The target is a Roadblock/LAMTOR2 domain-containing protein from Rotaria sp. Silwood1.

Target sequence: MLKPKALSEVLAQVTNGGIQSTVLLTRDGALLAYSGFEAKDAKIIAAMASSIFAAHQRVRQTPGSALPHSIVGSGDLNMILLDAEEGKMAIASVATQLVCMVAKTNVQLGMLKAKMDALSSYLQEPLRQVSQSNN

Starting nanobody binder, numbered sequentially along the chain: QVQLVESGGGLVQAGGSLRLSCTASGRTDSIRAMAWFRQAPGKEREFLATVLFSLGMKYYMDSVKGRFTISRDKGKNTVYLQMDSLKPEDTAVYYCTAVDEDDDDEMYWGQGTQVTVSS

This is the structural model for those sequences.
Amino acid sequence: MLKPKALSEVLAQVTNGGIQSTVLLTRDGALLAYSGFEAKDAKIIAAMASSIFAAHQRVRQTPGSALPHSIVGSGDLNMILLDAEEGKMAIASVATQLVCMVAKTNVQLGMLKAKMDALSSYLQEPLRQVSQSNN
Amino acid sequence: QVQLVESGGGLVQAGGSLRLSCTASGRTDSIRAMAWFRQAPGKEREFLATVLFSLGMKYYMDSVKGRFTISRDKGKNTVYLQMDSLKPEDTAVYYCTAVDEDDDDEMYWGQGTQVTVSS
């Protein structure tokens, strides 16, 4: 079983190079671990990220249209990338949970995606074990 | 309790602009973020834009980035969605939402305002 402190230390390893905060959350928006911002801000990010992800949970294509650039996945949503005036945000599924990264505007979207992919790969098995132990 | 009321919807020609408002009332001092979503007929709801209050950060879905702008007034009770370069595919009911910091983890939703973009 991963402890909140151990999870936060893992998140801290990627919360650099313009990544301002990394948040681990349940699908319903409960904060599990965080790094970067204060807990109160991490909780708000978790709640908003879960709602954004839920709204786009199924990847859908309009006939004759390509998927939006911010949507990554086929059938089921894997990752959302948001680009903004004040920064960027990535939200991705890992096992049964979500991870969110918040980055400065000068971080390239490709770099943000790469950091998210790396973190997700590392967390996949630990988070899967927590889910299966509750069975 | 928090109540959200959207306004500013209506009929507009393609290429035109609208400004939506969302006013929060009730216990508003614990609201920490607000957002806009929309739902077109026969489709699922989609996220458009959010503003995180304490951080001042604004995020947009790629489909509306550069055309839509979320903003918040000085009173902290009202957010806006400025919608420019409107297209017929922007036709939808637009919803305002708010996130409260309380342990209830409630997200509040408005009743929605209709936007119709004619070609």
């Amino acid at each position: 079983m991963l402890k909140p402190k151990a999870l936060s230390e893992v998140l801290a390893q990627v919360t650099n190079g313009g990544i301002q905060s990394t948040v681990l959350l349940t699908r319903d928006g409960a904060l599990l671990a965080y790094s970067g911002f204060e807990a109160k801000d991490a909780k708000i990010i978790a709640a908003m990220a879960s709602s954004i992800f839920a709204a786009h949970q199924r990847v859908r294509q309009t006939p004759g249209s390509a998927l939006p650039h911010s949507i990554v996945g086929s059938g089921d949503l894997n990752m959302i990338l948001l680009d903004a005036e004040e920064g960027k945000m990535a939200i991705a599924s890992v096992a049964t949970q979500l991870v969110c990264m918040v980055a400065k505007t000068n971080v390239q979207l490709g770099m943000l995606k790469a950091k998210m992919d790396a973190l997700s790969s590392y967390l996949q098995e630990p988070l899967r074990q927590v889910s299966q132990s509750n069975n | 309790q928090v109540q959200l009321v959207e306004s500013g919807g209506g009929l507009v020609q393609a290429g035109g602009s609208l400004r939506l408002s969302c006013t929060a009332s009730g216990r508003t001092d614990s609201i920490r973020a607000m957002a806009w979503f929309r739902q077109a007929p026969g489709k699922e709801r989609e996220f458009l834009a959010t503003v995180l209050f304490s951080l001042g950060m604004k995020y947009y879905m790629d489909s509306v980035k550069g055309r839509f702008t979320i903003s918040r007034d000085k009173g902290k009770n009202t957010v806006y969605l400025q919608m420019d370069s409107l297209k017929p595919e922007d036709t939808a009911v637009y919803y305002c939402t708010a996130v409260d910091e309380d342990d209830d983890d409630e997200m509040y939703w408005g009743q929605g305002t209709q936007v119709t973009v004619s070609s």

All structures and effects described here come from computation, and none has been measured.

Problem: The starting design is the reference. What happens when the binder's Tyr59, in CDR2, takes the edit Tyr59→Asn?

Solution: The edit is expected to reduce affinity greatly. Tyr59 lies across the target's Leu82, Gly87, Lys88 and Met89, whereas the mutant cannot be placed on the target with confidence. A short, polar amide probably cannot cover this largely nonpolar strand surface.

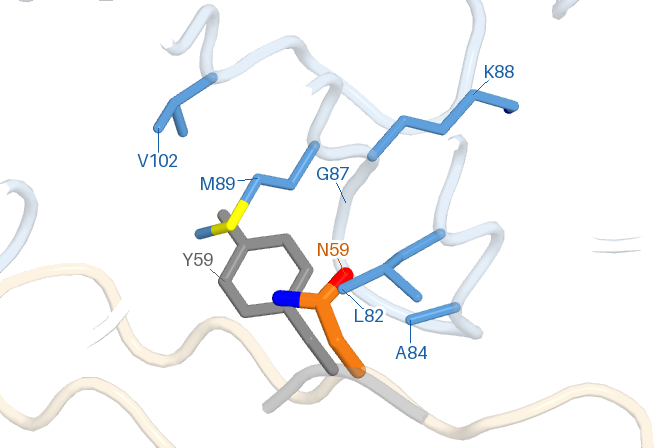
Tyr59→Asn near target Leu82, Gly87, Lys88 and Met89, with the old side chain in gray, the new one in orange and target residues in blue. Each close-up shows one of several predicted models, with close polar atoms joined by dashes; the description keeps to bonds found in a majority of the models.

Problem: How does Ala35→Thr, in the binder's CDR1, compare with the reference?

Solution: The predicted effect is strongly negative. Ala35 rests against Met48 on a target helix, and with threonine no reliable complex emerges. The likely reading is that the space fits a methyl group but not a branched side chain carrying a hydroxyl.

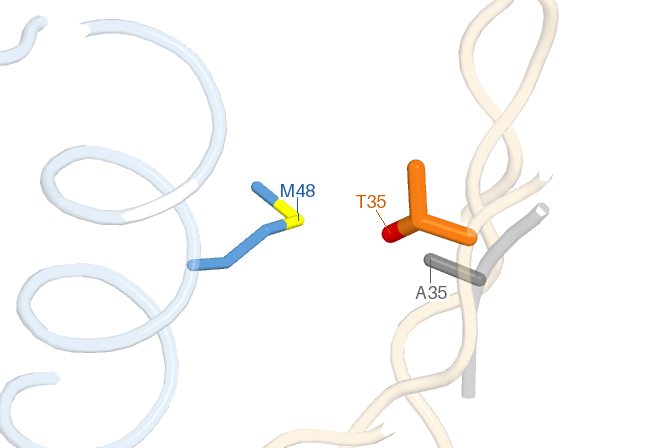
Ala35→Thr beside target Met48.

Problem: What does Met107→Gln do in the binder's CDR3?

Solution: It is predicted to be tolerated, without any clear gain. Methionine touches the target's Met48 and Ser51, while glutamine hydrogen-bonds to Ser51 instead. Elsewhere, binder Met61 reaches target Ile71 and binder Glu101 reaches target Lys40. The new contacts may simply offset the lost packing, and the reference keeps methionine.

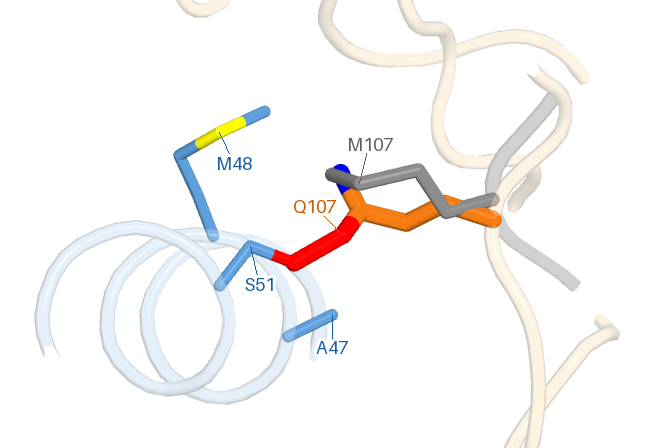
Met107→Gln with target Ala47, Met48 and Ser51.

Problem: Also in CDR3, what follows from Val99→Glu?

Solution: A large loss of affinity is predicted. Binder Val99 sits against the target's Ile44 and Ala47, and the mutant has no dependable binding pose. Pressing a carboxylate onto these nonpolar residues would strip away its water without supplying a partner, which may explain the loss.

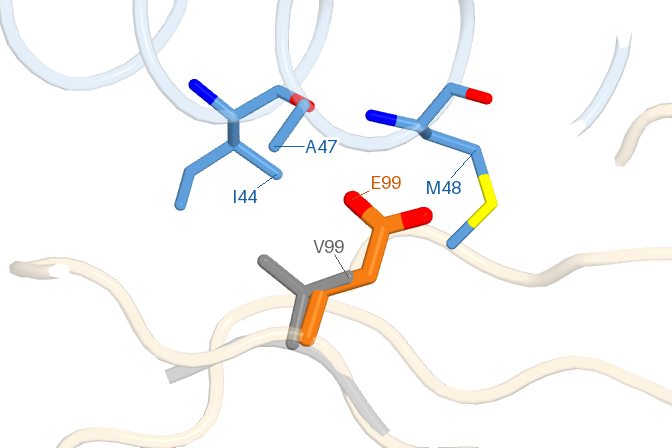
Val99→Glu overlaid on the reference pose, near target Ile44, Ala47 and Met48.

Problem: What is the effect of Ala33→Trp in the binder's CDR1?

Solution: This edit is predicted to be highly damaging. Ala33 only grazes the target's Ile44 and Met48, and the tryptophan mutant's placement is uncertain. Crowding could contribute, but light contact evidently does not mean that a position is free to change.

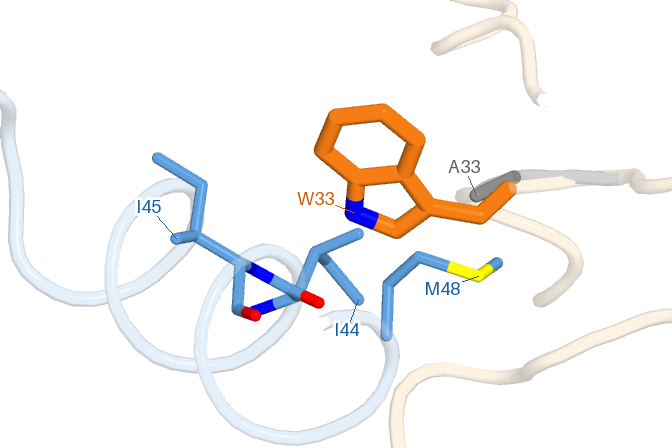
Ala33→Trp overlaid on the reference pose, near target Ile44, Ile45 and Met48.

Problem: How does the binder respond to Val99→Ile?

Solution: Predicted affinity stays about the same. Valine meets the target's Ile44 and Ala47, whereas isoleucine meets Ala47 and Met48, and binder Asp62 gains a backbone hydrogen bond with target Ser70. Set beside the glutamate mutant, this suggests that nonpolar character matters more here than exact size. The reference retains valine.

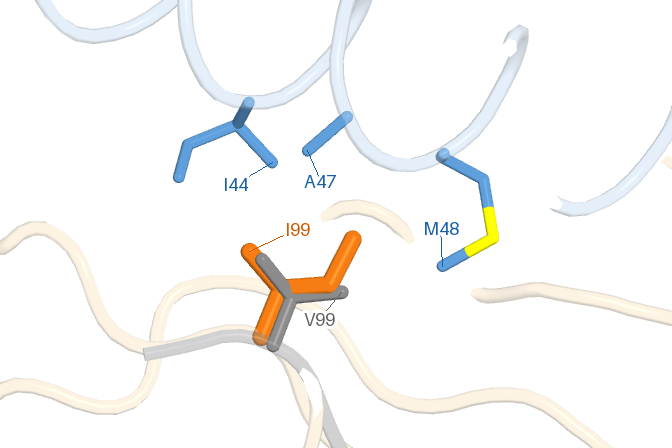
Val99→Ile with target Ile44, Ala47 and Met48.

Problem: Where does Leu52→Val, in CDR2, leave the binder?

Solution: The edit is expected to reduce affinity. Both leucine and valine merely brush the target's Ile44 and Ile45, so the local contacts explain little. Farther away, binder Phe47 loses its packing with target Leu82, as does binder Lys65 with target Asp83. The shorter side chain may subtly alter how the nanobody sits.

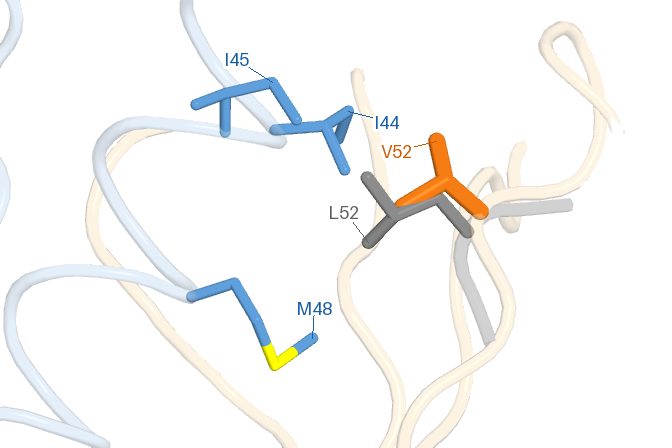
Leu52→Val with target Ile44, Ile45 and Met48.

Problem: And what about Leu52→Asp at the same position?

Solution: Here the predicted effect is negative and large. Leucine's faint contact with the target's Ile44 and Ile45 gives way to a complex that cannot be modelled confidently. Aspartate is both short and charged, presumably a poor neighbour for two isoleucines.

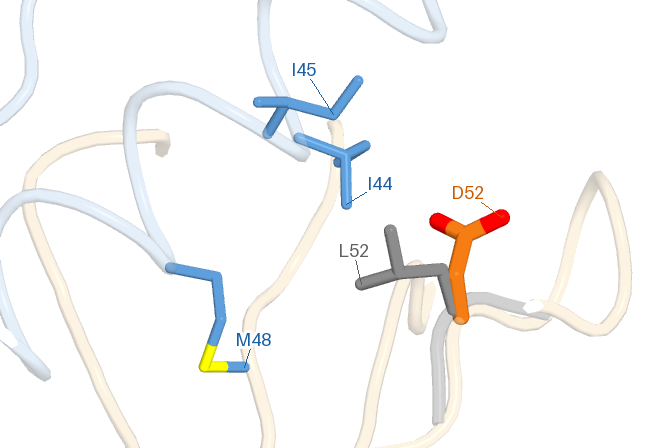
Leu52→Asp overlaid on the reference pose, near target Ile44, Ile45 and Met48.

Problem: What comes of Ala35→Gly in the binder's CDR1?

Solution: It is predicted to be damaging. Alanine's contact with target Met48 disappears, and glycine makes no consistent contact of its own, although binder Leu52 now reaches Met48. Since threonine also fares poorly, a single methyl group appears to be the best fit of the three.

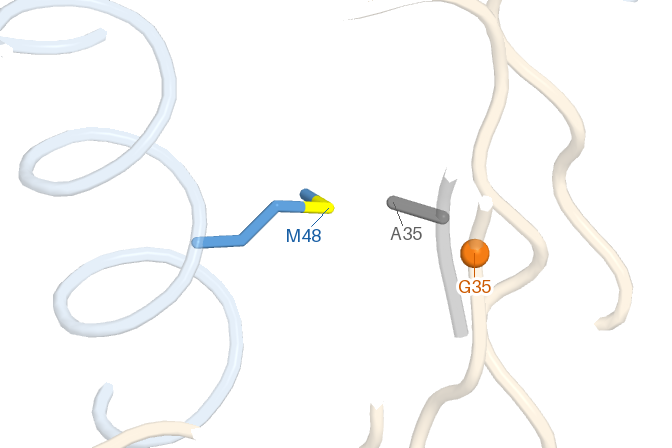
Ala35→Gly beside target Met48.

Problem: What does Thr50→Ala change in the binder's CDR2?

Solution: The predicted effect is neutral. Alanine touches target Met48 just as threonine does, which suggests that the hydroxyl and the extra carbon contribute little. Threonine stays in the reference.

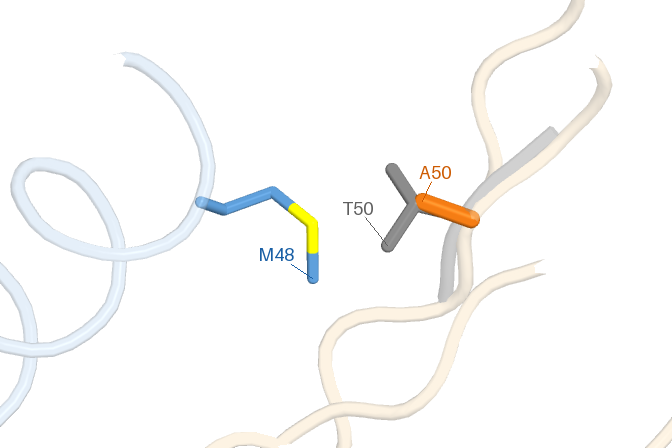
Thr50→Ala beside target Met48.

Problem: How does the binder fare with Tyr59→Asp?

Solution: Affinity is expected to fall sharply. Tyrosine covers the target's Leu82, Gly87, Lys88 and Met89, but with aspartate no trustworthy pose is found. The neighbouring target lysine does not rescue a negative charge. As with asparagine, the side chain is probably too short and polar for this surface.

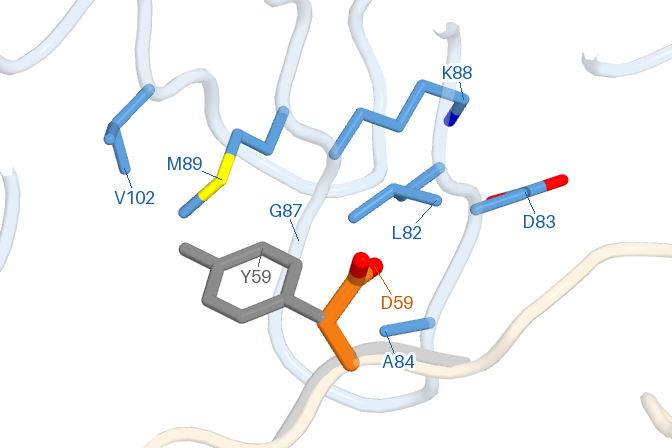
Tyr59→Asp overlaid on the reference pose, near target Leu82, Asp83, Gly87, Lys88 and Met89.

Problem: What happens with Tyr59→Leu?

Solution: This edit is predicted to be tolerated, performing about as well as the reference. Leucine keeps tyrosine's contacts with the target's Gly87 and Met89 but gives up Leu82 and Lys88, and binder Met57 leaves target Phe37. Leucine resembles asparagine and aspartate in shape, so its hydrocarbon surface is probably what sets it apart. A ring seems dispensable, though the reference is unchanged.

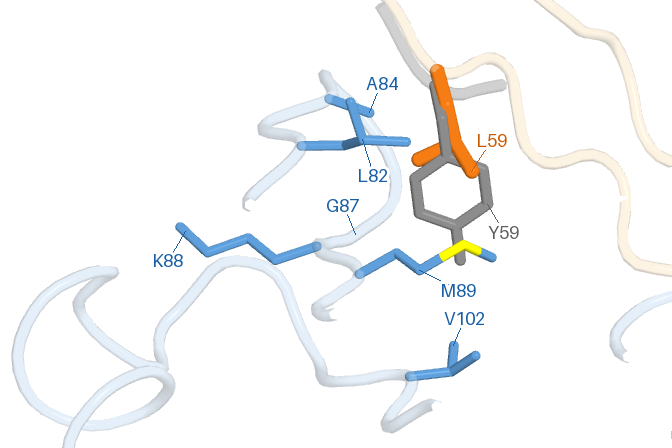
Tyr59→Leu with target Leu82, Gly87, Lys88 and Met89.

Problem: What does Arg32→Gln do in the binder's CDR1?

Solution: It is expected to enhance affinity. Arginine and glutamine both lie against target Ile44, so the contacts do not account for the gain. One possibility is that removing a positive charge helps near the target helix that carries Lys40 and Lys43. This mutant becomes the reference.

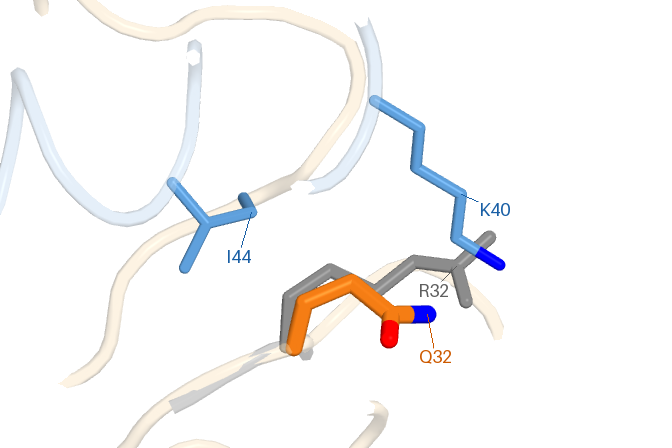
Arg32→Gln with target Lys40 and Ile44.

Problem: With Gln32 in place in the binder, what is the effect of Tyr59→Arg?

Solution: The edit is predicted to be advantageous. In this reference, tyrosine contacts the target's Leu82, Lys88 and Met89. Arginine keeps these, adds Gly87 and hydrogen-bonds to the backbone of Lys88. Binder Leu52 also settles against target Ile44 and Ile45, and binder Tyr60 against target Ala84. Arginine's long aliphatic stem plausibly supplies the nonpolar cover that asparagine and aspartate lack, while its tip finds a polar partner. The reference now carries Gln32 and Arg59.

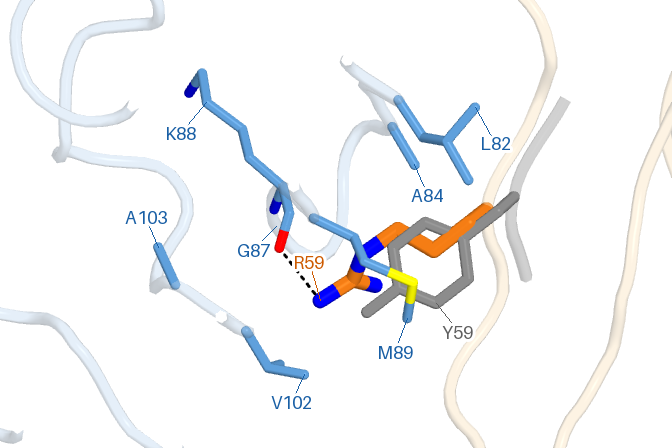
Tyr59→Arg with target Leu82, Gly87, Lys88 and Met89.

Problem: How does Ala33→Leu, in CDR1, compare with this reference?

Solution: A steep drop in affinity is predicted. The binder's alanine makes only glancing contact with target Ile44 and Met48, and the leucine mutant settles into no convincing pose. Although leucine matches those residues chemically, it does not appear to be accommodated, much like tryptophan.

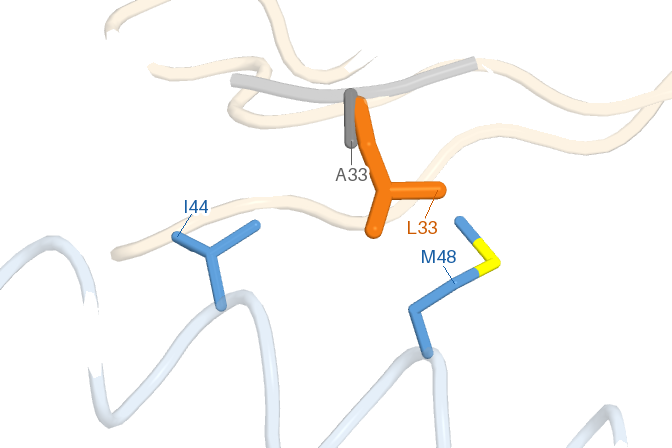
Ala33→Leu overlaid on the reference pose, near target Ile44 and Met48.

Problem: What follows from Leu52→Phe in the binder's CDR2?

Solution: The predicted effect is strongly positive. Leucine contacts the target's Ile44 and Ile45, and phenylalanine extends that reach to Met48 and Met89. Binder Met57 trades target Phe37 for Ile45 and Met89, while the binder's framework Glu44 meets target Arg58. The ring seems to fill a nonpolar space between helix and strand that smaller side chains leave open. Phe52 joins Gln32 and Arg59 in the reference.

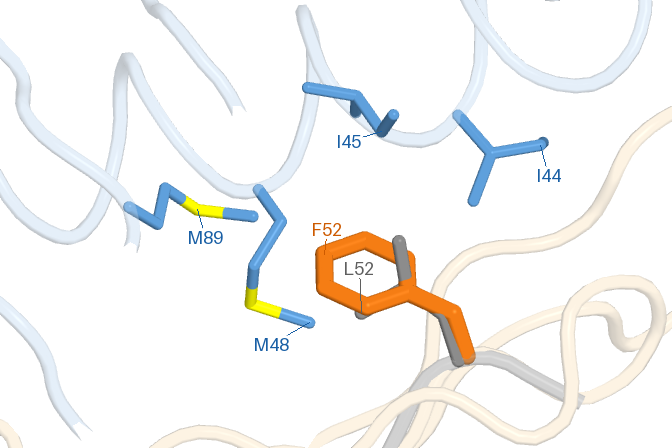
Leu52→Phe with target Ile44, Ile45, Met48 and Met89.

Problem: From this reference, what does Phe52→Ile do?

Solution: The edit is expected to reduce affinity. The binder's phenylalanine engages target Ile44, Ile45, Met48 and Met89, whereas isoleucine loses Met48 and only skims the others. Being hydrophobic is apparently not enough, and the reach of the ring seems to matter. Phenylalanine stays.

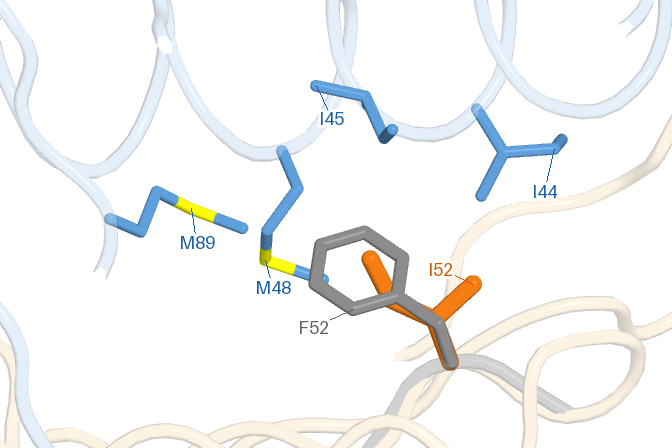
Phe52→Ile with target Ile44, Ile45, Met48 and Met89.

Problem: What is the effect of Ala33→Ser in the binder's CDR1?

Solution: It is predicted to be severely damaging. Alanine sits just within reach of target Ile44 and Met48, and with serine the binding pose becomes uncertain. Serine is barely larger, so bulk alone cannot explain all the losses here, and the sparse contacts do not settle the matter. The position may need a residue that is both small and nonpolar, or alanine may support the loop's shape.

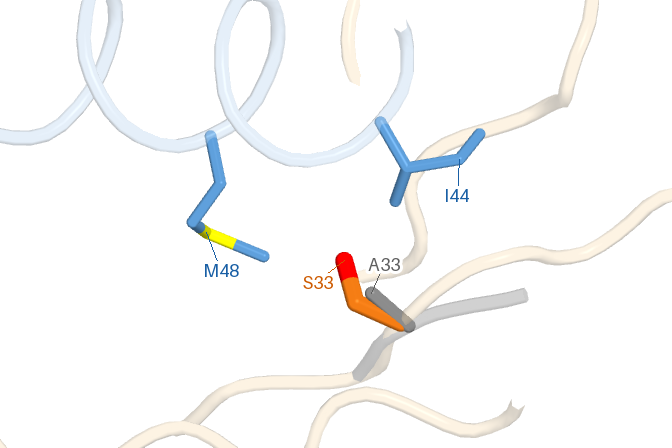
Ala33→Ser overlaid on the reference pose, near target Ile44 and Met48.

The best design overall carries Arg32→Gln, Tyr59→Arg and Leu52→Phe. Its interface is modelled with confidence, and its predicted binding is far better than that of the starting design.

Final sequence: QVQLVESGGGLVQAGGSLRLSCTASGRTDSIQAMAWFRQAPGKEREFLATVFFSLGMKRYMDSVKGRFTISRDKGKNTVYLQMDSLKPEDTAVYYCTAVDEDDDDEMYWGQGTQVTVSS

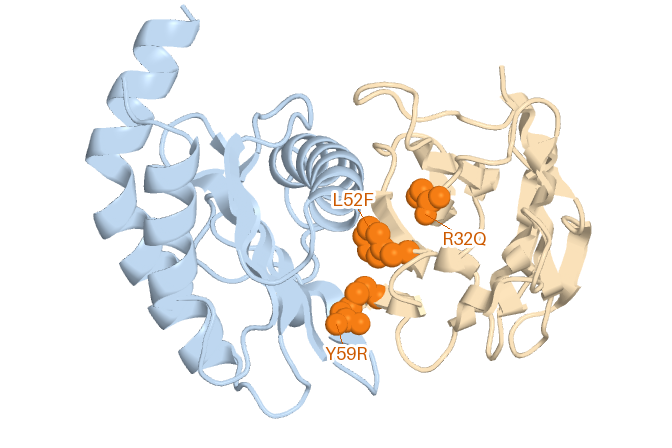
The whole final complex, with the target in pale blue, the binder in pale orange and the side chains that differ from the start as orange spheres.

The predictions favor a binder that covers two adjoining, largely nonpolar target surfaces: the helix face bearing Ile44, Ile45, Ala47 and Met48, and the strands bearing Leu82 and Met89. Binder position 52 bridges them and does best with phenylalanine. Position 59 wants nonpolar length along the strands, ideally from arginine, which also hydrogen-bonds to the target backbone. Against the helix, the binder is best served by alanine at 33 and 35, valine or isoleucine at 99, and glutamine rather than arginine at 32. Binder positions 50 and 107 are more forgiving, accepting alanine and glutamine respectively.

Around this core, the final model has binder Phe37 against target Ser51 and Ala55, and binder Phe47 against target Ile52 and Leu82. Binder Ser54 hydrogen-bonds to target Asp41, and binder Lys65 forms a salt bridge with target Asp83. These binder residues are never edited, so their importance is untested.

In the binder, the predictions argue against acidic side chains at 52, 59 and 99, asparagine at 59, and valine or isoleucine at 52. They also disfavor every replacement tried for the alanines at 33 and 35, however modest the change looks.